A valine set among two isoleucines, with an arginine and several acidic side chains around them, marked this site on a bacterial acyl-CoA thioesterase. The binder was a nanobody, numbered here sequentially along its chain. All structures and binding outcomes came from computational prediction, and none was measured.

Target: MTERRIYYEDTDAGGVVYYANYLRYLEQGRTEFLRARGLSVRALHEHGYLIPVMHLEIDYLVPAVLDDLIRVDTTVQEITNATCTLGQQVVRISDGEILVDAKVTLACLGPGKKARRLPRELMQALKGE

Starting binder: QVQLVESGGGVVQTGDSLMLSCTVSGHTSSIYAMGWFRQTPRKQREFVAAILWFSDFEIYGNSVKGRFTVSRDNAKNMVYLRMNSLKPEDTAVYFCAVIIGRGGGGIKPERYDYWGQGTQVTVSS

The two are predicted to dock like this:
């Protein structure tokens, strides 16, 4: 879970968060989700693993505006030997409104950028073991 | 189509605790959030608490913050409201409500798609 304030720099000419910025917030949410479970992205990278996004579905339900305080919630929806699907929601803290609902599928690349089974430490972090 | 059934209401004394339950049945695969509201005969429906279905986010109305706790059991399709330190002003019909499908959440009753029949809670002085 991560929290952030919306600033002018996050907004577009229409006075709402520019839609592409949510992808950055979602990525930060996934990074902190793993960190809270004992796994840093740096440690994976140092061991030669990359965890790219294979697929993203995103629904923009209610726009965030200047001074909103938002949080990104991340849950595990599915784990296979080679992929993980995470549900992510952007929530406005003041009223609990779900602003964005997303489904993100990650794959694992090992040394040589070859597709790999998810490493054990990643599986353990995803399952909460 | 979902159906909601509240239970656990009753008559209690000031300072007592009470647990309400809400069972959700029907087409539950798209639940986004569950909420509790309450209503007295001469007032608009008041927000009590809400919980997101797939996260630990909870939000409370100012009048119940610190005294009430909302929780859920996704495996049983249930949501709960534990009410501590009850006061006479907590006397109301309590409704559980659900948000299905497209987003939203929050404290406004018009955001909620389906409602239970309500359960009476009466707190004696």
């Amino acid at each position: 879970m991560t929290e952030r304030r919306i600033y002018y720099e996050d907004t577009d000419a229409g006075g709402v968060v520019y839609y592409a910025n949510y992808l950055r917030y979602l990525e930060q949410g996934r990074t902190e989700f793993l960190r809270a479970r004992g796994l840093s992205v740096r440690a994976l990278h140092e061991h030669g693993y990359l965890i790219p996004v294979m697929h993203l579905e995103i629904d923009y339900l209610v726009p965030a505006v200047l001074d909103d305080l938002i949080r990104v919630d991340t849950t595990v929806q599915e784990i296979t030997n080679a992929t993980c699907t995470l549900g992510q929601q952007v929530v406005r803290i003041s009223d609990g409104e779900i602003l964005v609902d997303a489904k993100v599928t990650l794959a694992c690349l090992g040394p040589g950028k070859k597709a790999r089974r998810l490493p054990r430490e990643l599986m353990q972090a995803l399952k909460g073991e | 189509q979902v159906q909601l059934v509240e239970s656990g209401g009753g008559v209690v004394q000031t300072g007592d605790s009470l647990m309400l339950s809400c069972t959700v049945s029907g087409h539950t695969s798209s639940i986004y959030a569950m909420g509790w509201f309450r209503q007295t005969p001469r007032k608009q429906r008041e927000f009590v608490a809400a919980i997101l279905w797939f996260s630990d986010f909870e939000i409370y109305g100012n009048s119940v913050k610190g005294r009430f706790t909302v929780s859920r059991d996704n495996a049983k399709n249930m949501v709960y409201l534990r009410m501590n330190s009850l006061k006479p002003e907590d006397t109301a019909v309590y409704f559980c409500a659900v948000i299905i499908g497209r987003g939203g959440g929050g404290i406004k009753p018009e955001r909620y798609d389906y409602w239970g029949q309500g359960t009476q809670v009466t707190v004696s002085s």

In the starting model, CDR2 lay across the target's strand residues R71, D73 and V91 and the adjoining loop from I93 to I98. CDR1 reached the target's I98 and D101, and CDR3 reached its E97. Each variant was built on and compared with the reference, the best design up to that point.

The binder was changed by F57→Y/G104→Y/G106→L, and the predicted outcome was a decline in binding. F57 had packed on the target's R71, V91, I93 and G96, while both CDR3 glycines only grazed the loop. The variant could not be placed reliably, so its contacts were unknown. A hydroxyl in a largely nonpolar spot, or extra bulk beside the loop, may have been responsible.

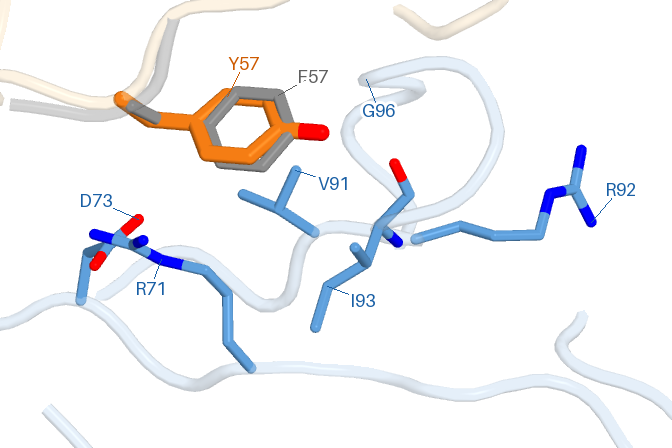
F57→Y laid onto the reference pose near the target's R71, V91 and I93, with the old side chain gray, the new one orange and target residues blue. These views use one predicted model apiece and draw its polar contacts as dashes; the discussion ignores those that don't recur across predictions.

Swapping in D56→N/I59→D gave a binder predicted to be weaker, with no dependable pose. D56 had formed a salt bridge with the target's R71, though close to the like charge of D73, and asparagine gave up both attraction and repulsion. I59 had rested on the target's D95, where another aspartate would plausibly be repelled.

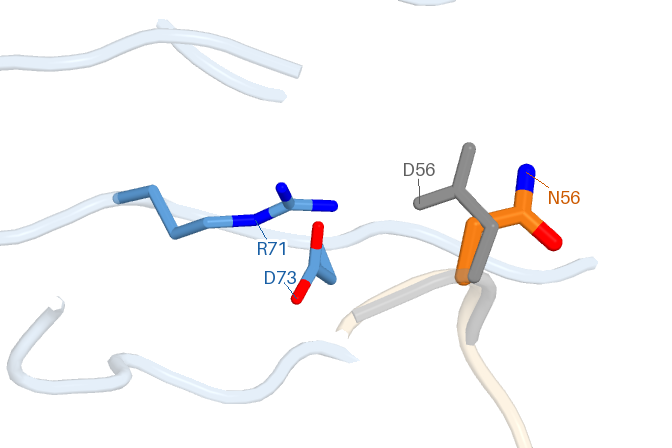
D56→N superimposed on the reference pose beside the target's R71 and D73.

The complex bearing Y32→R/G103→T/G106→A was predicted to be looser than the reference. In CDR1, Y32 had packed on the target's I98 and D101 and hydrogen-bonded to the latter. G103 had brushed the target's L61, and G106 its D95 to E97. Without a settled pose, the cost could not be traced to any one replacement.

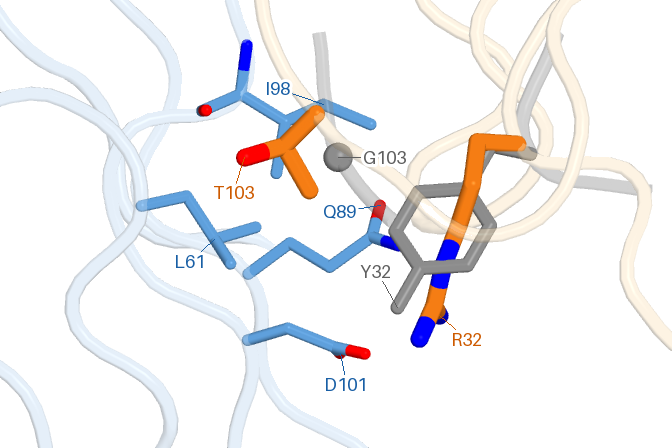
Y32→R and G103→T on the reference pose, with the target's L61, Q89, I98 and D101.

The G103→D/G105→K variant bound less tightly in the prediction and had no clear placement. Lysine might have suited the target's E97, which G105 lightly touched, but the aspartate brought charge near the target's nonpolar L61. Both replacements also removed glycines, whose backbone freedom CDR3 may have needed.

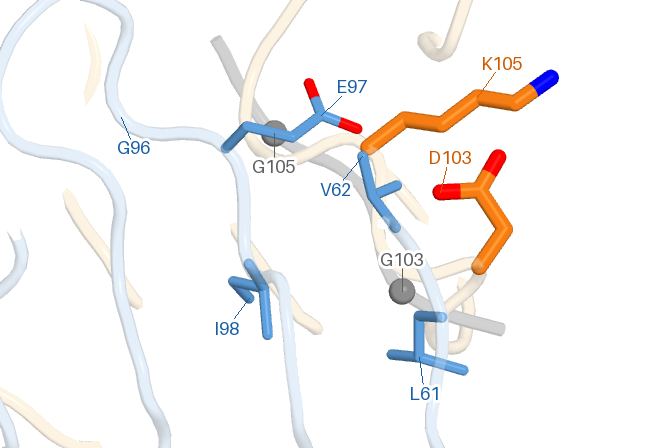
G103→D and G105→K overlaid near the target's L61, V62 and G96 to I98.

G104→Y/G105→W was dropped, as its computed binding was worse. Both glycines had skimmed the target's E97 and I98. Aromatic rings can bury more surface, but no reliable complex emerged, perhaps because there was too little room for them.

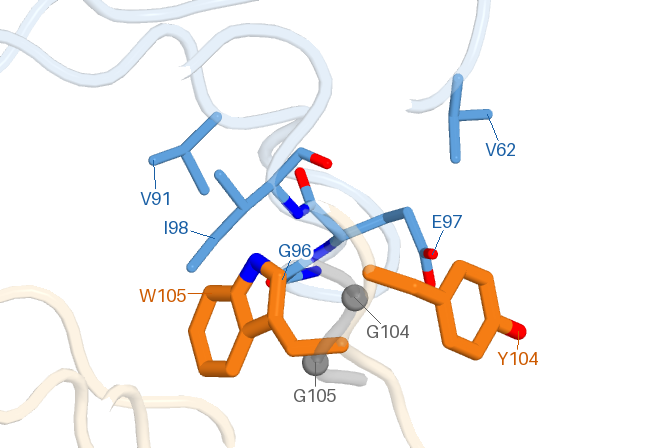
G104→Y and G105→W on the reference pose, by the target's V91 and G96 to I98.

Once G103→A/R111→V was in the sequence, expected affinity was lower and the pose uncertain. Valine could not keep the salt bridge between R111 of CDR3 and the target's E97. Even a small alanine may also have constrained the CDR3 backbone near the target's L61.

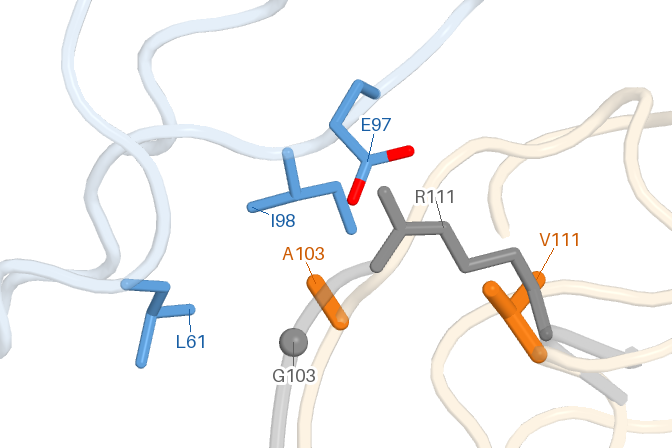
G103→A and R111→V superimposed near the target's L61, E97 and I98.

With L52→Y/D56→N, the predicted result was poorer binding and no trustworthy pose. L52 of CDR2 had sat on the target's V91 and I98, a natural match for an aliphatic side chain. Tyrosine may have been too large there, and the asparagine again forfeited the salt bridge to the target's R71.

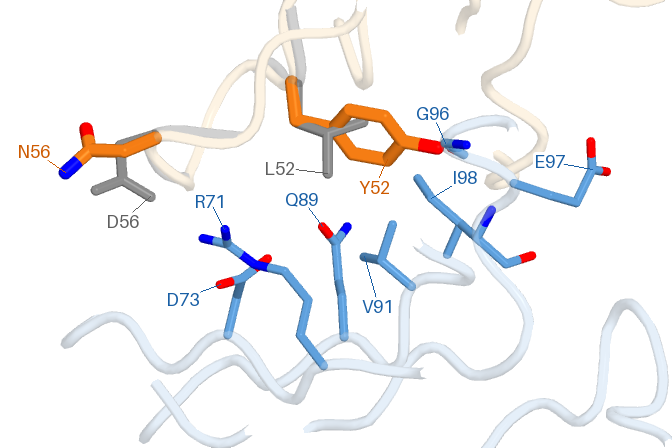
L52→Y and D56→N overlaid beside the target's R71, D73, V91 and I98.

Putting in F54→Y/G104→N left a weaker predicted binder that could not be positioned with confidence. F54 of CDR2 had made only glancing contact with the target's T75, as had G104 with its E97 and I98. Such slight contacts did not explain the decline.

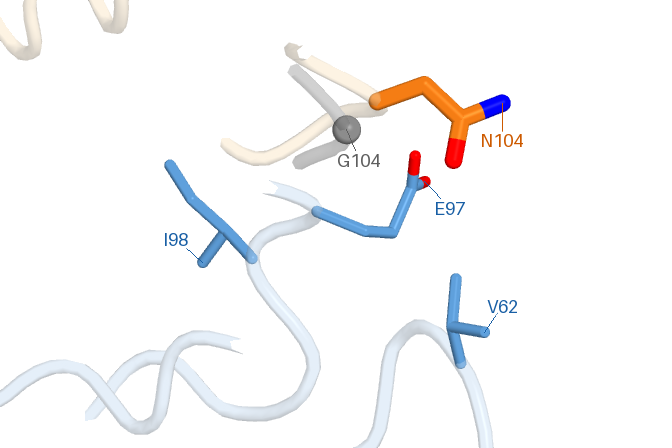
G104→N on the reference pose, near the target's V62, E97 and I98.

The modelled complex with D56→Y/F57→G/G104→D was likely looser, and its geometry was unresolved. Glycine removed the ring covering the target's V91 and I93, tyrosine removed the charge paired with its R71, and aspartate added an acid near its E97. Any of these could have contributed.

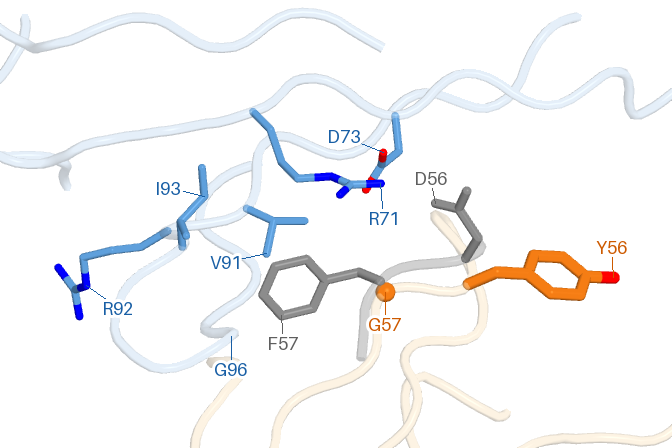
D56→Y and F57→G laid onto the reference pose by the target's R71, D73, V91 and I93.

The L52→E/G105→R/R111→K variant was computed to bind less tightly, again without a firm pose, so the starting design remained the reference. Lysine preserved the charge facing the target's E97, and arginine added another nearby. Glutamate, however, put an acid where leucine had met the target's V91 and I98, probably a costly place to bury one.

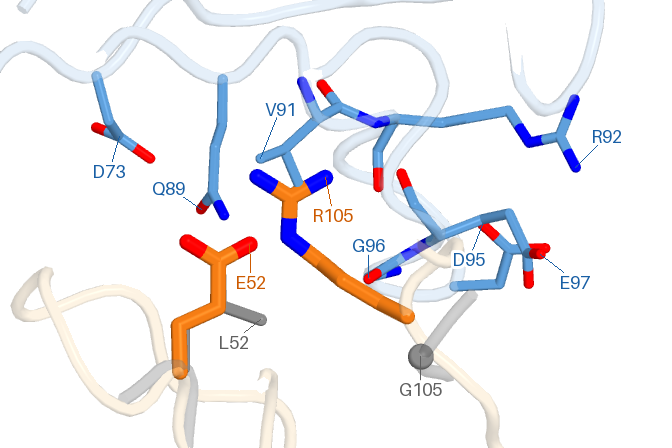
L52→E and G105→R overlaid near the target's D73, V91 and D95 to E97.

Y32→R/G106→A was kept as the new reference, with far better predicted binding. R32 still packed on the target's I98 and turned the hydrogen bond with D101 into a salt bridge, while A106 only grazed the target's D95 and G96. F54 now packed on the target's D73, T75 and G87. L52 left the target's I98, and D56 lost both its bridge to R71 and its unfavorable closeness to D73.

The new salt bridge and the seating of F54 were plausible sources of the gain, though the two replacements were never separated. The same pair had fared worse alongside G103→T, which singled out that threonine as harmful in this combination.

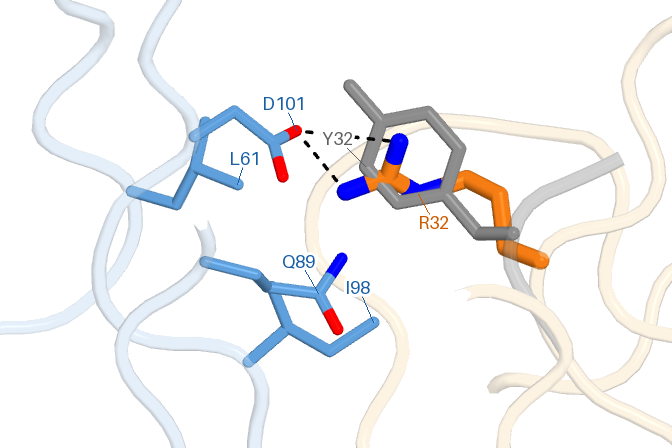
Y32→R with the target's L61, Q89, I98 and D101.

Once W53→T/G105→A/R111→K was added, expected affinity was higher, and this variant became the reference. G105 had just reached the target's E97, whereas A105 packed on D95 and E97 and made a backbone hydrogen bond to E97. The binder's I107 gained a backbone-to-backbone hydrogen bond with the target's D95. Position 53 had no steady contact before or after, and K111 lost what was by then a marginal touch on the target's E97. A closer fit of CDR3 against the loop was the likeliest explanation, although the alanine was not tested alone.

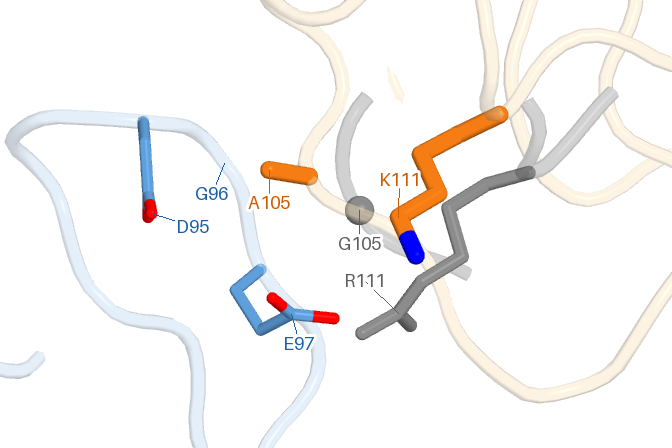
G105→A and R111→K beside the target's D95, G96 and E97.

The replacements A33→T/D113→N brought a predicted improvement and were carried into the reference. Neither position, in CDR1 and CDR3 respectively, touched the target steadily before or after. F54 lost its contact with the target's T74, and the binder's R102 lost its packing and salt bridge with the target's D59. The contacts therefore did not account for the gain.

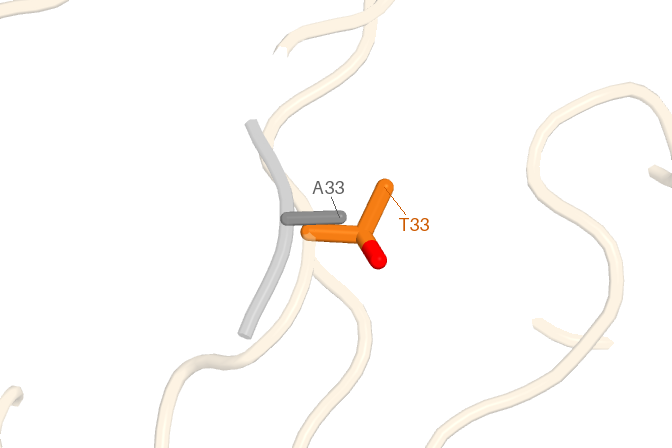
A33→T, with no target residue close enough to be drawn.

Swapping in F54→N/R102→V produced a far weaker predicted binder with no reliable pose. F54 had been lying across the target's D73, T75, G87, Q88 and Q89, while R102 merely brushed its Y60 and L61. A small polar amide could hardly cover the same strand surface, so the lost ring was the likelier cause, though the valine may have contributed.

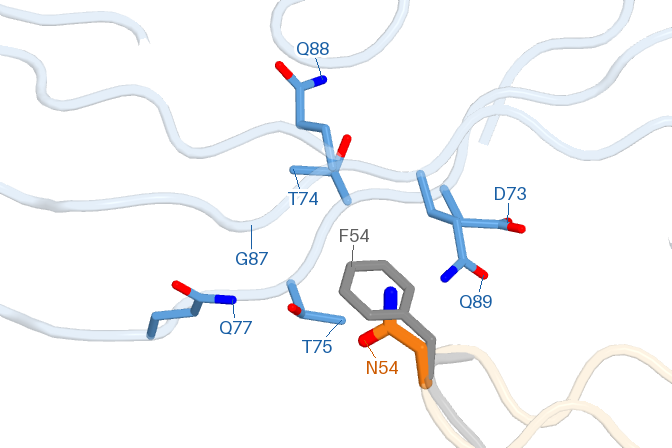
F54→N laid onto the reference pose over the target's D73, T75, G87, Q88 and Q89.

The complex bearing I59→W/I107→F was predicted to be far looser, and the reference stood. I59 had packed on the target's G96 and I107 on its D95. No secure pose showed where the rings went, but they may have been too bulky for this close approach to the loop.

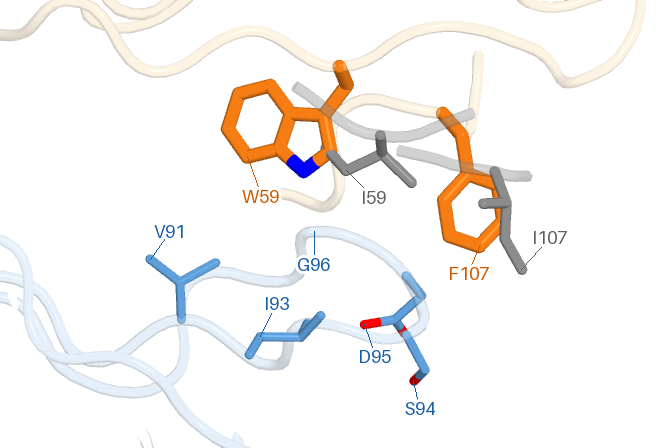
I59→W and I107→F near the target's V91 and I93 to G96.

The best design overall carried Y32→R/A33→T/W53→T/G105→A/G106→A/R111→K/D113→N. It had a confidently modelled interface and was predicted to bind far better than the start.

Final binder: QVQLVESGGGVVQTGDSLMLSCTVSGHTSSIRTMGWFRQTPRKQREFVAAILTFSDFEIYGNSVKGRFTVSRDNAKNMVYLRMNSLKPEDTAVYFCAVIIGRGGAAIKPEKYNYWGQGTQVTVSS

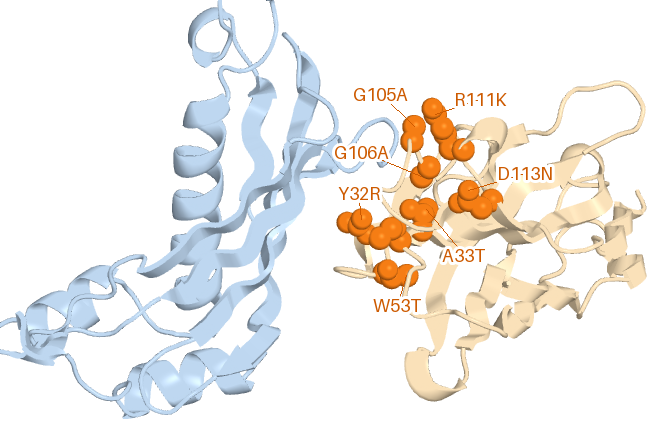
The final complex, with the target pale blue, the binder pale orange and side chains that differ from the start as orange spheres.

On the target's strands, the predictions favored nonpolar cover from CDR2: phenylalanine at binder position 54 over D73, T75 and G87 to Q89, phenylalanine at 57 on R71, V91 and I93, and leucine at 52 on V91. The target's acids were met by an arginine at 32, which paired with D101 while packing on I98, and a serine at 55, which hydrogen-bonded to D73.

Along the target's D95 to E97, the predictions favored compact side chains and backbone hydrogen bonds. Alanines at binder positions 105 and 106 bonded through their backbones to E97 and D95 respectively, flanked by isoleucines at 59 and 107. The starting salt bridges from binder positions 56 and 111 were absent from the best design.

The changes to avoid, on these predictions, were bulky residues against that loop, polar or charged replacements for the nonpolar CDR2 contacts, and loss of the binder's G103 or G104. Every variant included several replacements, so most of these preferences remained inferences, with the clearest evidence against threonine at 103.